User: What is the target, and where is its site?

Target: MSAGLQPEDLPHYSVEDYVQWSGDWELIHGIPYAMSPAPTKLHQKLTLAIGNQLLSESAECPDCEVLLETDWVIRADTLLRPDVAVVCGDDNPRHIAKTPDIVCEVLSPSTARRDEGLKLREYEEAGVRYYVLIDPEQLMARVFQHSGKGFQGPAECTREHFRFEKSRCPLSLDFDALFRPFR

Starting 67-residue minibinder: MLVLTKEYGDLAELEVYQDEEGRIYVVLYPKDGSSPFPKKPPYFVYEADGDPEEAAEEALKEVLKRR

Backbone model:
Amino acid sequence: MSAGLQPEDLPHYSVEDYVQWSGDWELIHGIPYAMSPAPTKLHQKLTLAIGNQLLSESAECPDCEVLLETDWVIRADTLLRPDVAVVCGDDNPRHIAKTPDIVCEVLSPSTARRDEGLKLREYEEAGVRYYVLIDPEQLMARVFQHSGKGFQGPAECTREHFRFEKSRCPLSLDFDALFRPFR
Amino acid sequence: MLVLTKEYGDLAELEVYQDEEGRIYVVLYPKDGSSPFPKKPPYFVYEADGDPEEAAEEALKEVLKRR
């Protein structure tokens, strides 16, 4: 559990509890966190553009799928909903059940601290190979790459064509093309 | 550490915590007498910045967007 809030002082919930709730929540070590209920158009345009680039290249990888805003069940008490995920060899029909190779999050003011803190650590511990943080205000990406011992970097990208060479599917993101419509 | 509590009528109670690094966590307890199945968690956490009073107001605004 990250610093600050004392988890022993709050009730803990499970994914079985989560499925009974309506609305948009994430569950981290049993503690429910609110997600933004109404993302901005910019957030959604960037998310869609990232998904489109990855999906276009993933046709050569029938075992891998590119998913938007899909729940990832990590543990009985932990469930996250990344903006974009690339997961391979996952035959669960409802949610992501295996560790994605690539996770992308588009920052918003209400979620930025969690994306840079608790969620970054969860993705690192789970072995996500690439974690891409998109800053829509700066039109810049930070790409963390897993070394086997933890995340390295980030690499800061604004115009780079970044290749995910350690992903099971040879994918890339063209950050110049991604950000140009918003400059 | 708990640095502020607030009650917003019949909508919610809020507790604002600040950790050693100055980070703000708002724990929000909705007041809701809805149908026999809970449709929200009994509490949830909202992360914020700034001073505790402003964080509480920001968290309430985000909750109201969910109505």
């Amino acid at each position: 559990m990250s610093a600050g809030l004392q988890p022993e002082d709050l009730p803990h919930y499970s994914v079985e509890d989560y499925v009974q709730w309506s609305g948009d929540w994430e569950l981290i070590h049993g503690i429910p966190y609110a997600m933004s209920p109404a993302p901005t158009k910019l957030h959604q345009k960037l998310t869609l553009a990232i998904g489109n680039q990855l999906l276009s290249e993933s046709a050569e990888c029938p075992d891998c799928e590119v998913l938007l805003e899909t729940d990832w069940v990590i543990r009985a008490d932990t469930l996250l909903r990344p903006d974009v995920a690339v997961v391979c060899g996952d035959d669960n029909p409802r949610h992501i059940a295996k560790t994605p190779d690539i996770v992308c999050e588009v920052l918003s003011p209400s979620t930025a601290r969690r994306d840079e803190g608790l969620k970054l650590r969860e993705y690192e511990e789970a072995g996500v190979r690439y974690y891409v943080l998109i800053d829509p205000e700066q039109l810049m990406a930070r790409v963390f790459q897993h070394s086997g011992k933890g995340f390295q970097g980030p690499a800061e990208c604004t115009r780079e064509h970044f290749r995910f060479e350690k992903s099971r599917c040879p994918l890339s993101l063209d950050f110049d093309a991604l950000f140009r419509p918003f400059r | 550490m708990l640095v502020l509590t607030k009650e917003y009528g019949d909508l919610a109670e809020l507790e604002v915590y600040q950790d050693e690094e100055g980070r703000i966590y708002v724990v929000l307890y909705p007041k809701d007498g809805s149908s026999p199945f809970p449709k929200k968690p009994p509490y949830f956490v909202y992360e914020a910045d700034g001073d505790p009073e402003e964080a509480a107001e920001e968290a309430l605004k985000e909750v109201l967007k969910r109505r």

Advisor: It is a Uma2 family endonuclease from Chromatiaceae. The site spans an exposed strand, I31 to A34, nearby hydrophobic residues including L5, L10, Y13 and W25, and the helical arginines R113 and R114. All structures and binding effects here are computed, with no experiment behind them.

User: Are the binder mutations Y25L, G33P, Y43L and R66K predicted to leave affinity intact?

Advisor: No, predicted affinity drops sharply, and no reliable pose emerges. Binder Y43 lies against the target's L10, P11, Y13 and P32 and hydrogen-bonds to the P11 backbone. Leucine lacks its ring and hydroxyl, though the other mutations may also contribute.

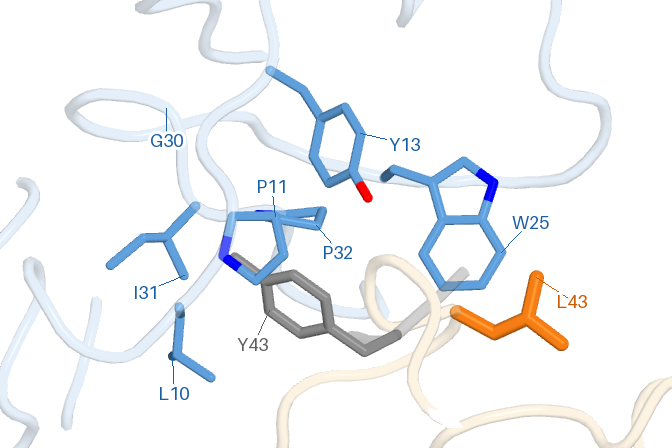
Y43L overlaid on the earlier pose near target P11, Y13 and P32, with the old side chain gray, the new orange and target residues blue. The close-ups each come from a single predicted structure, whose polar contacts are dashed; some don't hold up in repeat predictions, and the text doesn't count them.

User: Is the V45I, Y46R, E47D, R66K mutant predicted to strengthen or weaken binding?

Advisor: It is predicted to weaken it greatly, leaving the placement uncertain. Binder V45 pairs with the target's strand, and Y46R adds positive charge near the target's arginines. Disturbed pairing or repulsion could be responsible.

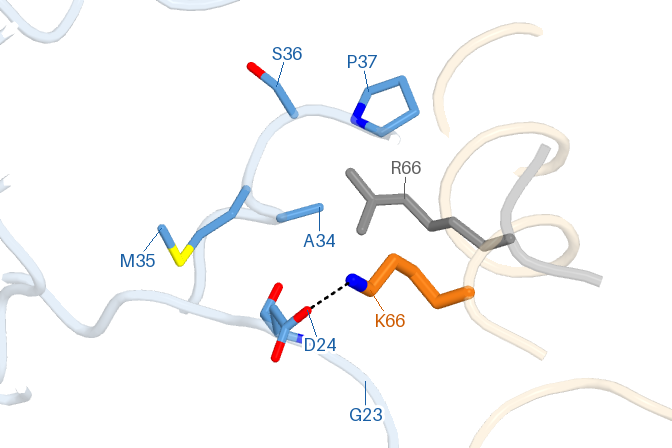
R66K near target M35 and P37.

User: Is the K40I, E47D mutant modelled as a stronger binder than the baseline?

Advisor: Yes, it is predicted to be stronger and becomes the baseline. The pose shifts. In the binder's loop, I40 keeps lysine's contact with target W25, and its hydrophobic side chain may suit that ring better. D47 retains the salt bridge to target R114 while giving up glutamate's other contacts. Neither mutation can be credited alone.

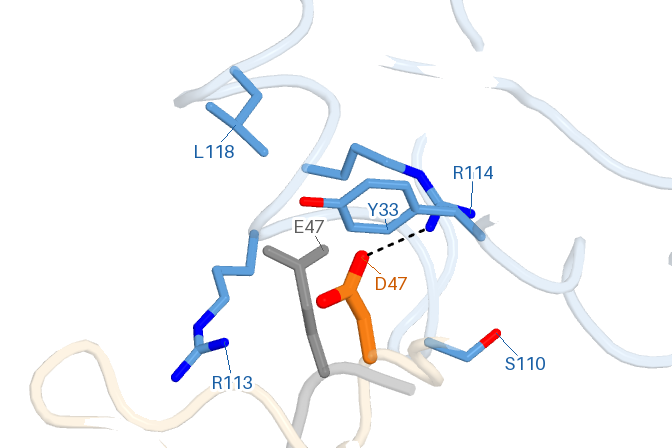
E47D near target Y33 and R114.

User: Would the E15Y, V45A mutant be expected to bind less well?

Advisor: Yes, weaker binding is predicted. Binder Y15 newly reaches the target's S2 and A3, while A45 keeps valine's backbone bonds and contact with target Y33. The contacts don't explain the loss, though alanine generally favors strands less than valine.

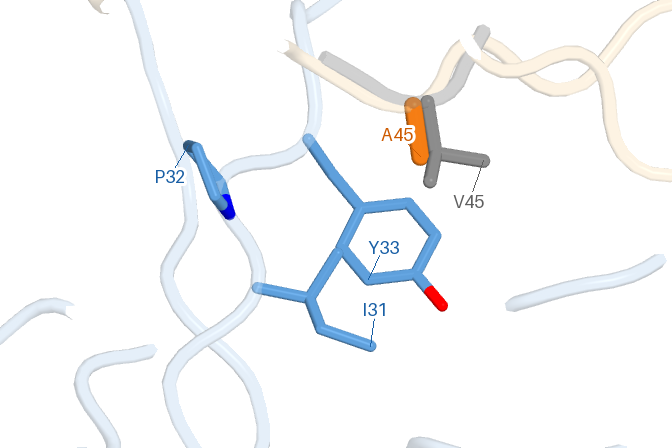
V45A beside target I31, P32 and Y33.

User: Do E13R, E21Q, Y43K and D47N leave predicted affinity intact?

Advisor: No, predicted affinity falls steeply, with no dependable pose. Binder K43 brings a charge to a hydrophobic patch, and neutral N47 cannot form the salt bridge to target R114. Either could hurt.

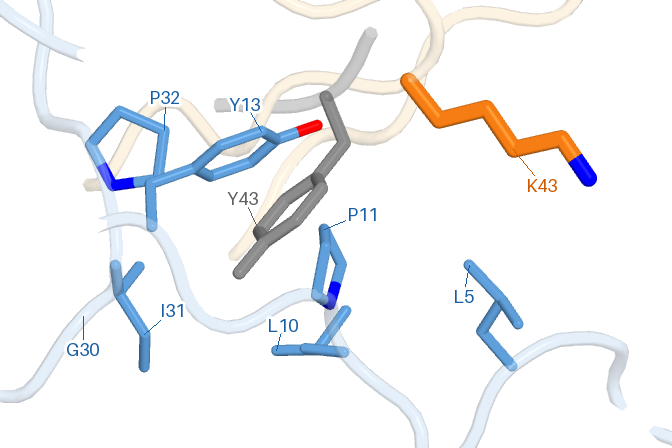
Y43K near target L10, P11 and Y13.

User: Is the Y43L, F44L mutant predicted to strengthen or weaken binding?

Advisor: It is predicted to weaken it severely, and the complex is unresolved. Binder F44 rests against the target's W25, P32 and A34, next to Y43. Both replacements are hydrophobic, so the broad aromatic shape of at least one ring probably matters.

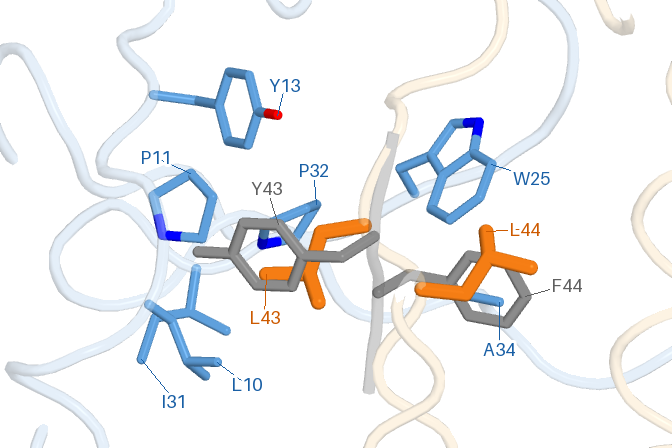
Y43L and F44L near target Y13, W25 and P32.

User: Is the Y46F, D47E, K61R, V63A mutant modelled as a stronger binder?

Advisor: No, it is predicted to be weaker. Binder E47 keeps the R114 salt bridge and regains target Y33, but F46 loses a faint touch on target S110. In the binder's helix, position 61 stays clear of the target, and A63 loses valine's contact with W25, a possible cost.

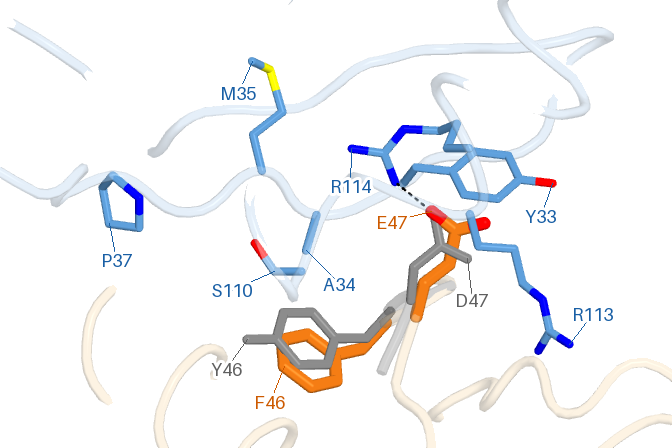
D47E and Y46F near target Y33, A34 and R114.

User: Would the F44Y, V45I, D47P, E62D mutant be expected to bind less well?

Advisor: Yes, far weaker binding is predicted, without a trustworthy pose. Proline removes the acid facing target R114 and may distort the binder's pairing strand, where positions 44 and 45 also grow.

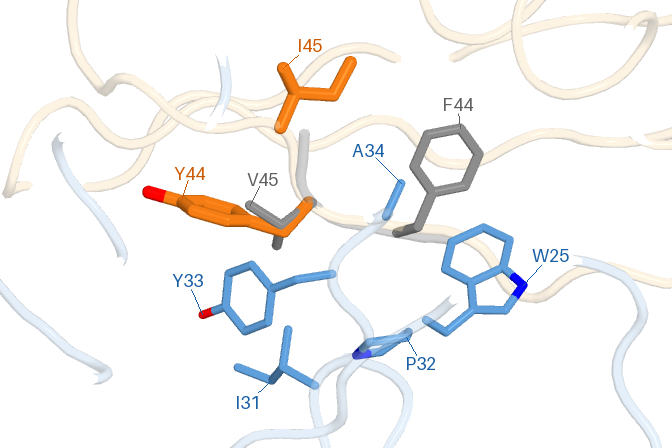
V45I and F44Y along target P32, Y33 and A34.

User: Do Y25E, P38G, K65R and R66Q leave predicted affinity intact?

Advisor: Predicted affinity actually increases, making this the baseline. In a shifted pose, binder E25 trades tyrosine's contacts with target P7 and L10 for G4 and L5, hydrogen-bonding to the L5 backbone. Binder Y17 and D19 also engage this N-terminal stretch. Q66 meets target W25, while G38 and R65 only graze the target. A better grip on the N-terminus may explain the gain.

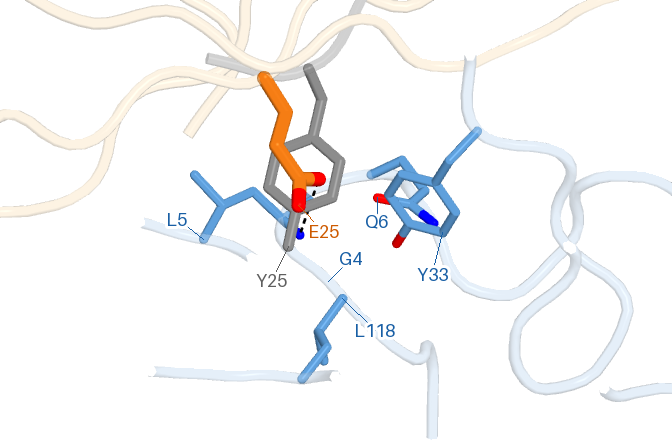
Y25E near target G4 and L5, with the old binder overlaid on the new pose.

User: Is the I40M, P41I mutant predicted to strengthen or weaken binding?

Advisor: It is predicted to weaken it greatly, with no convincing placement. Binder I40 touches target W25, and P41 nestles among W21, W25 and P32. Proline fits well against aromatic rings and stiffens loops, so its loss is a plausible cause.

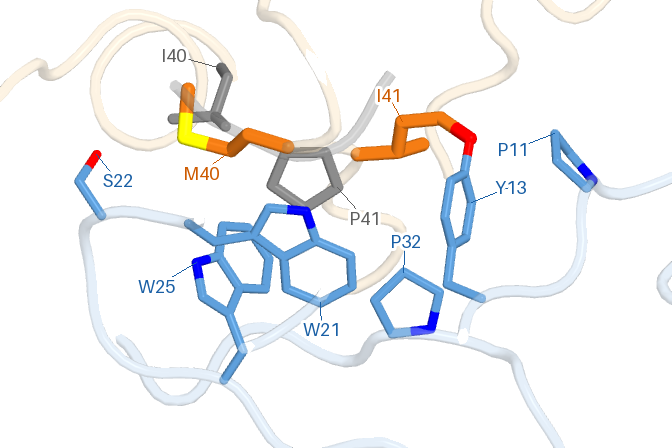
P41I and I40M near target W21, W25 and P32.

User: Is the F37S, I40Y, P41L, V45Y mutant modelled as a stronger binder?

Advisor: No, it is predicted to be much weaker, and its pose is unreliable. The binder again loses P41, while bulky tyrosines may crowd the target's W25 and strand.

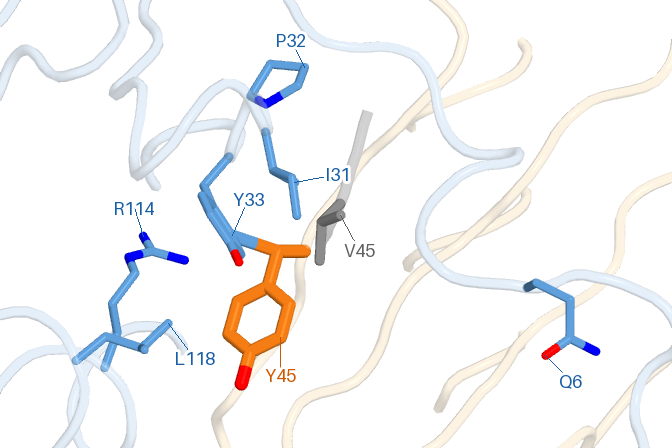
V45Y near target I31, P32 and Y33.

User: Would the E25I, V27S, A48E, Q66W mutant be expected to bind less well?

Advisor: Yes, weaker binding is predicted. The pose moves, and binder I25 touches target P7 but loses the L5 hydrogen bond. Binder Y17, D19, S27 and W66 lose contacts too, although E48 reaches target S110. The loosened N-terminus may be the cost.

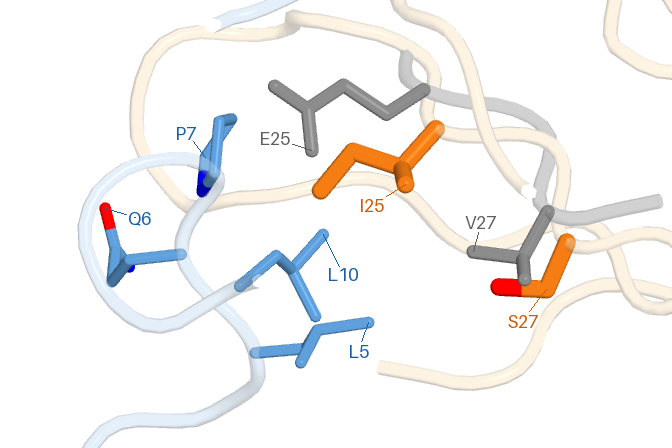
E25I and V27S near target L5 and P7, with the old binder overlaid on the new pose.

User: Do Q18K, R23Y, D47P and Q66R leave predicted affinity intact?

Advisor: No, predicted affinity plunges, and no clear pose remains. R23Y removes a positive charge close to target R113, which might help, but D47P again sacrifices the R114 salt bridge and puts proline in a strand.

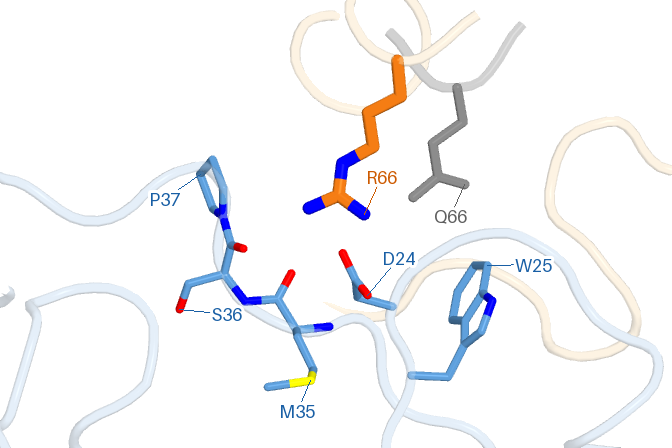
Q66R overlaid on the earlier pose near target D24 and W25.

User: Is the D19I, P41W, Y43E, Q66V mutant predicted to strengthen or weaken binding?

Advisor: It is predicted to weaken it drastically, leaving the docking uncertain. Binder W41 is probably too large for proline's niche, and E43 offers a charge where the target is hydrophobic.

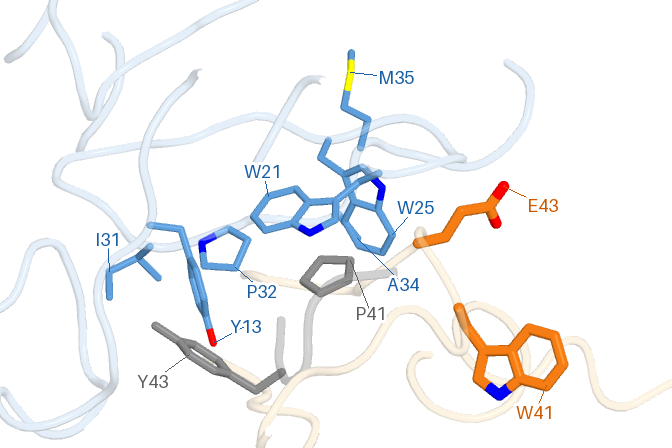
Y43E and P41W overlaid on the earlier pose near target Y13, W21 and W25.

User: Is the E25Y, F44H, D47E, E62T mutant modelled as a stronger binder?

Advisor: No, it is predicted to be weaker. Binder H44 keeps phenylalanine's partners, and T62 only brushes the target. Y25 touches target L5 without the hydrogen bond, binder Y17 and D19 disengage, and E47 meets target Y33 and R113 but loses the R114 salt bridge. Those losses may outweigh the contacts gained elsewhere.

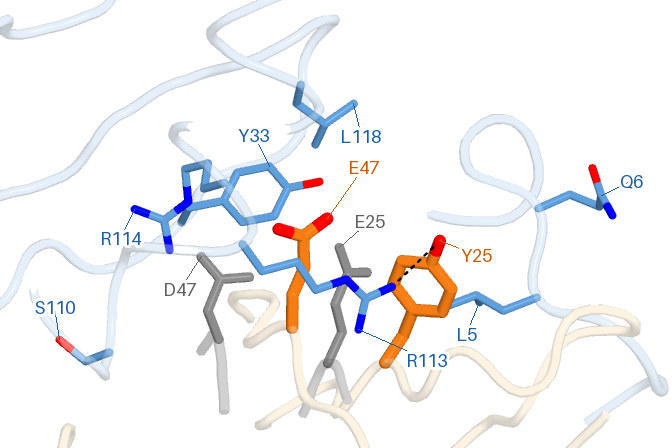
E25Y and D47E near target L5, Y33 and R114.

User: Would the L14A, E15N, Q18K, Q66R mutant be expected to bind less well?

Advisor: No, better binding is predicted, and it becomes the baseline. Binder positions 14 and 15 stay off the target, and 18 still skims L5. R66 exchanges glutamine's contact with target W25 for light touches from S22 to W25. Attraction to the acidic D24 is conceivable, but the contacts don't clearly explain the gain.

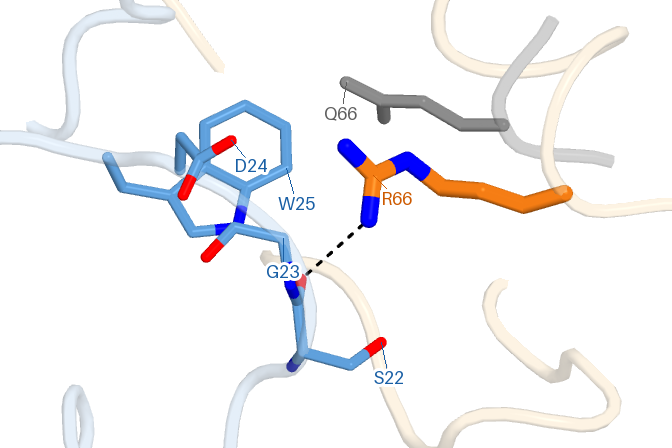
Q66R near target S22, G23, D24 and W25.

User: Which design is best overall?

Advisor: That last mutant, with a confidently modelled interface and far better predicted binding than the start. It carries L14A, E15N, Q18K, Y25E, P38G, K40I, E47D and K65R, with position 66 back to arginine.

Final sequence: MLVLTKEYGDLAEANVYKDEEGRIEVVLYPKDGSSPFGKIPPYFVYDADGDPEEAAEEALKEVLRRR

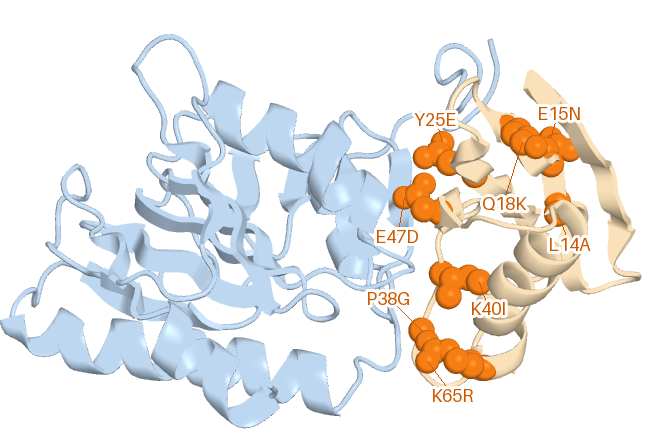
The final complex, with the target pale blue, the binder pale orange and side chains that differ from the start as orange spheres.

User: What does this target want from a binder?

Advisor: The predictions favor a compact proline at binder position 41 against target W21 and W25, with hydrophobic I40 alongside. They favor aromatic Y43 and F44 over the hydrophobic patch around target P32, and valine at 45, pairing its backbone with the target's strand. At the edges, they favor acids, D47 and D49, facing target R114 and R113, and E25 hydrogen-bonding to the target's L5 backbone.

Mutations always came in groups, so each preference is an inference. The predictions argue against larger side chains at 41 or 45, leucine or a charge at 43, and losing the acid at 47.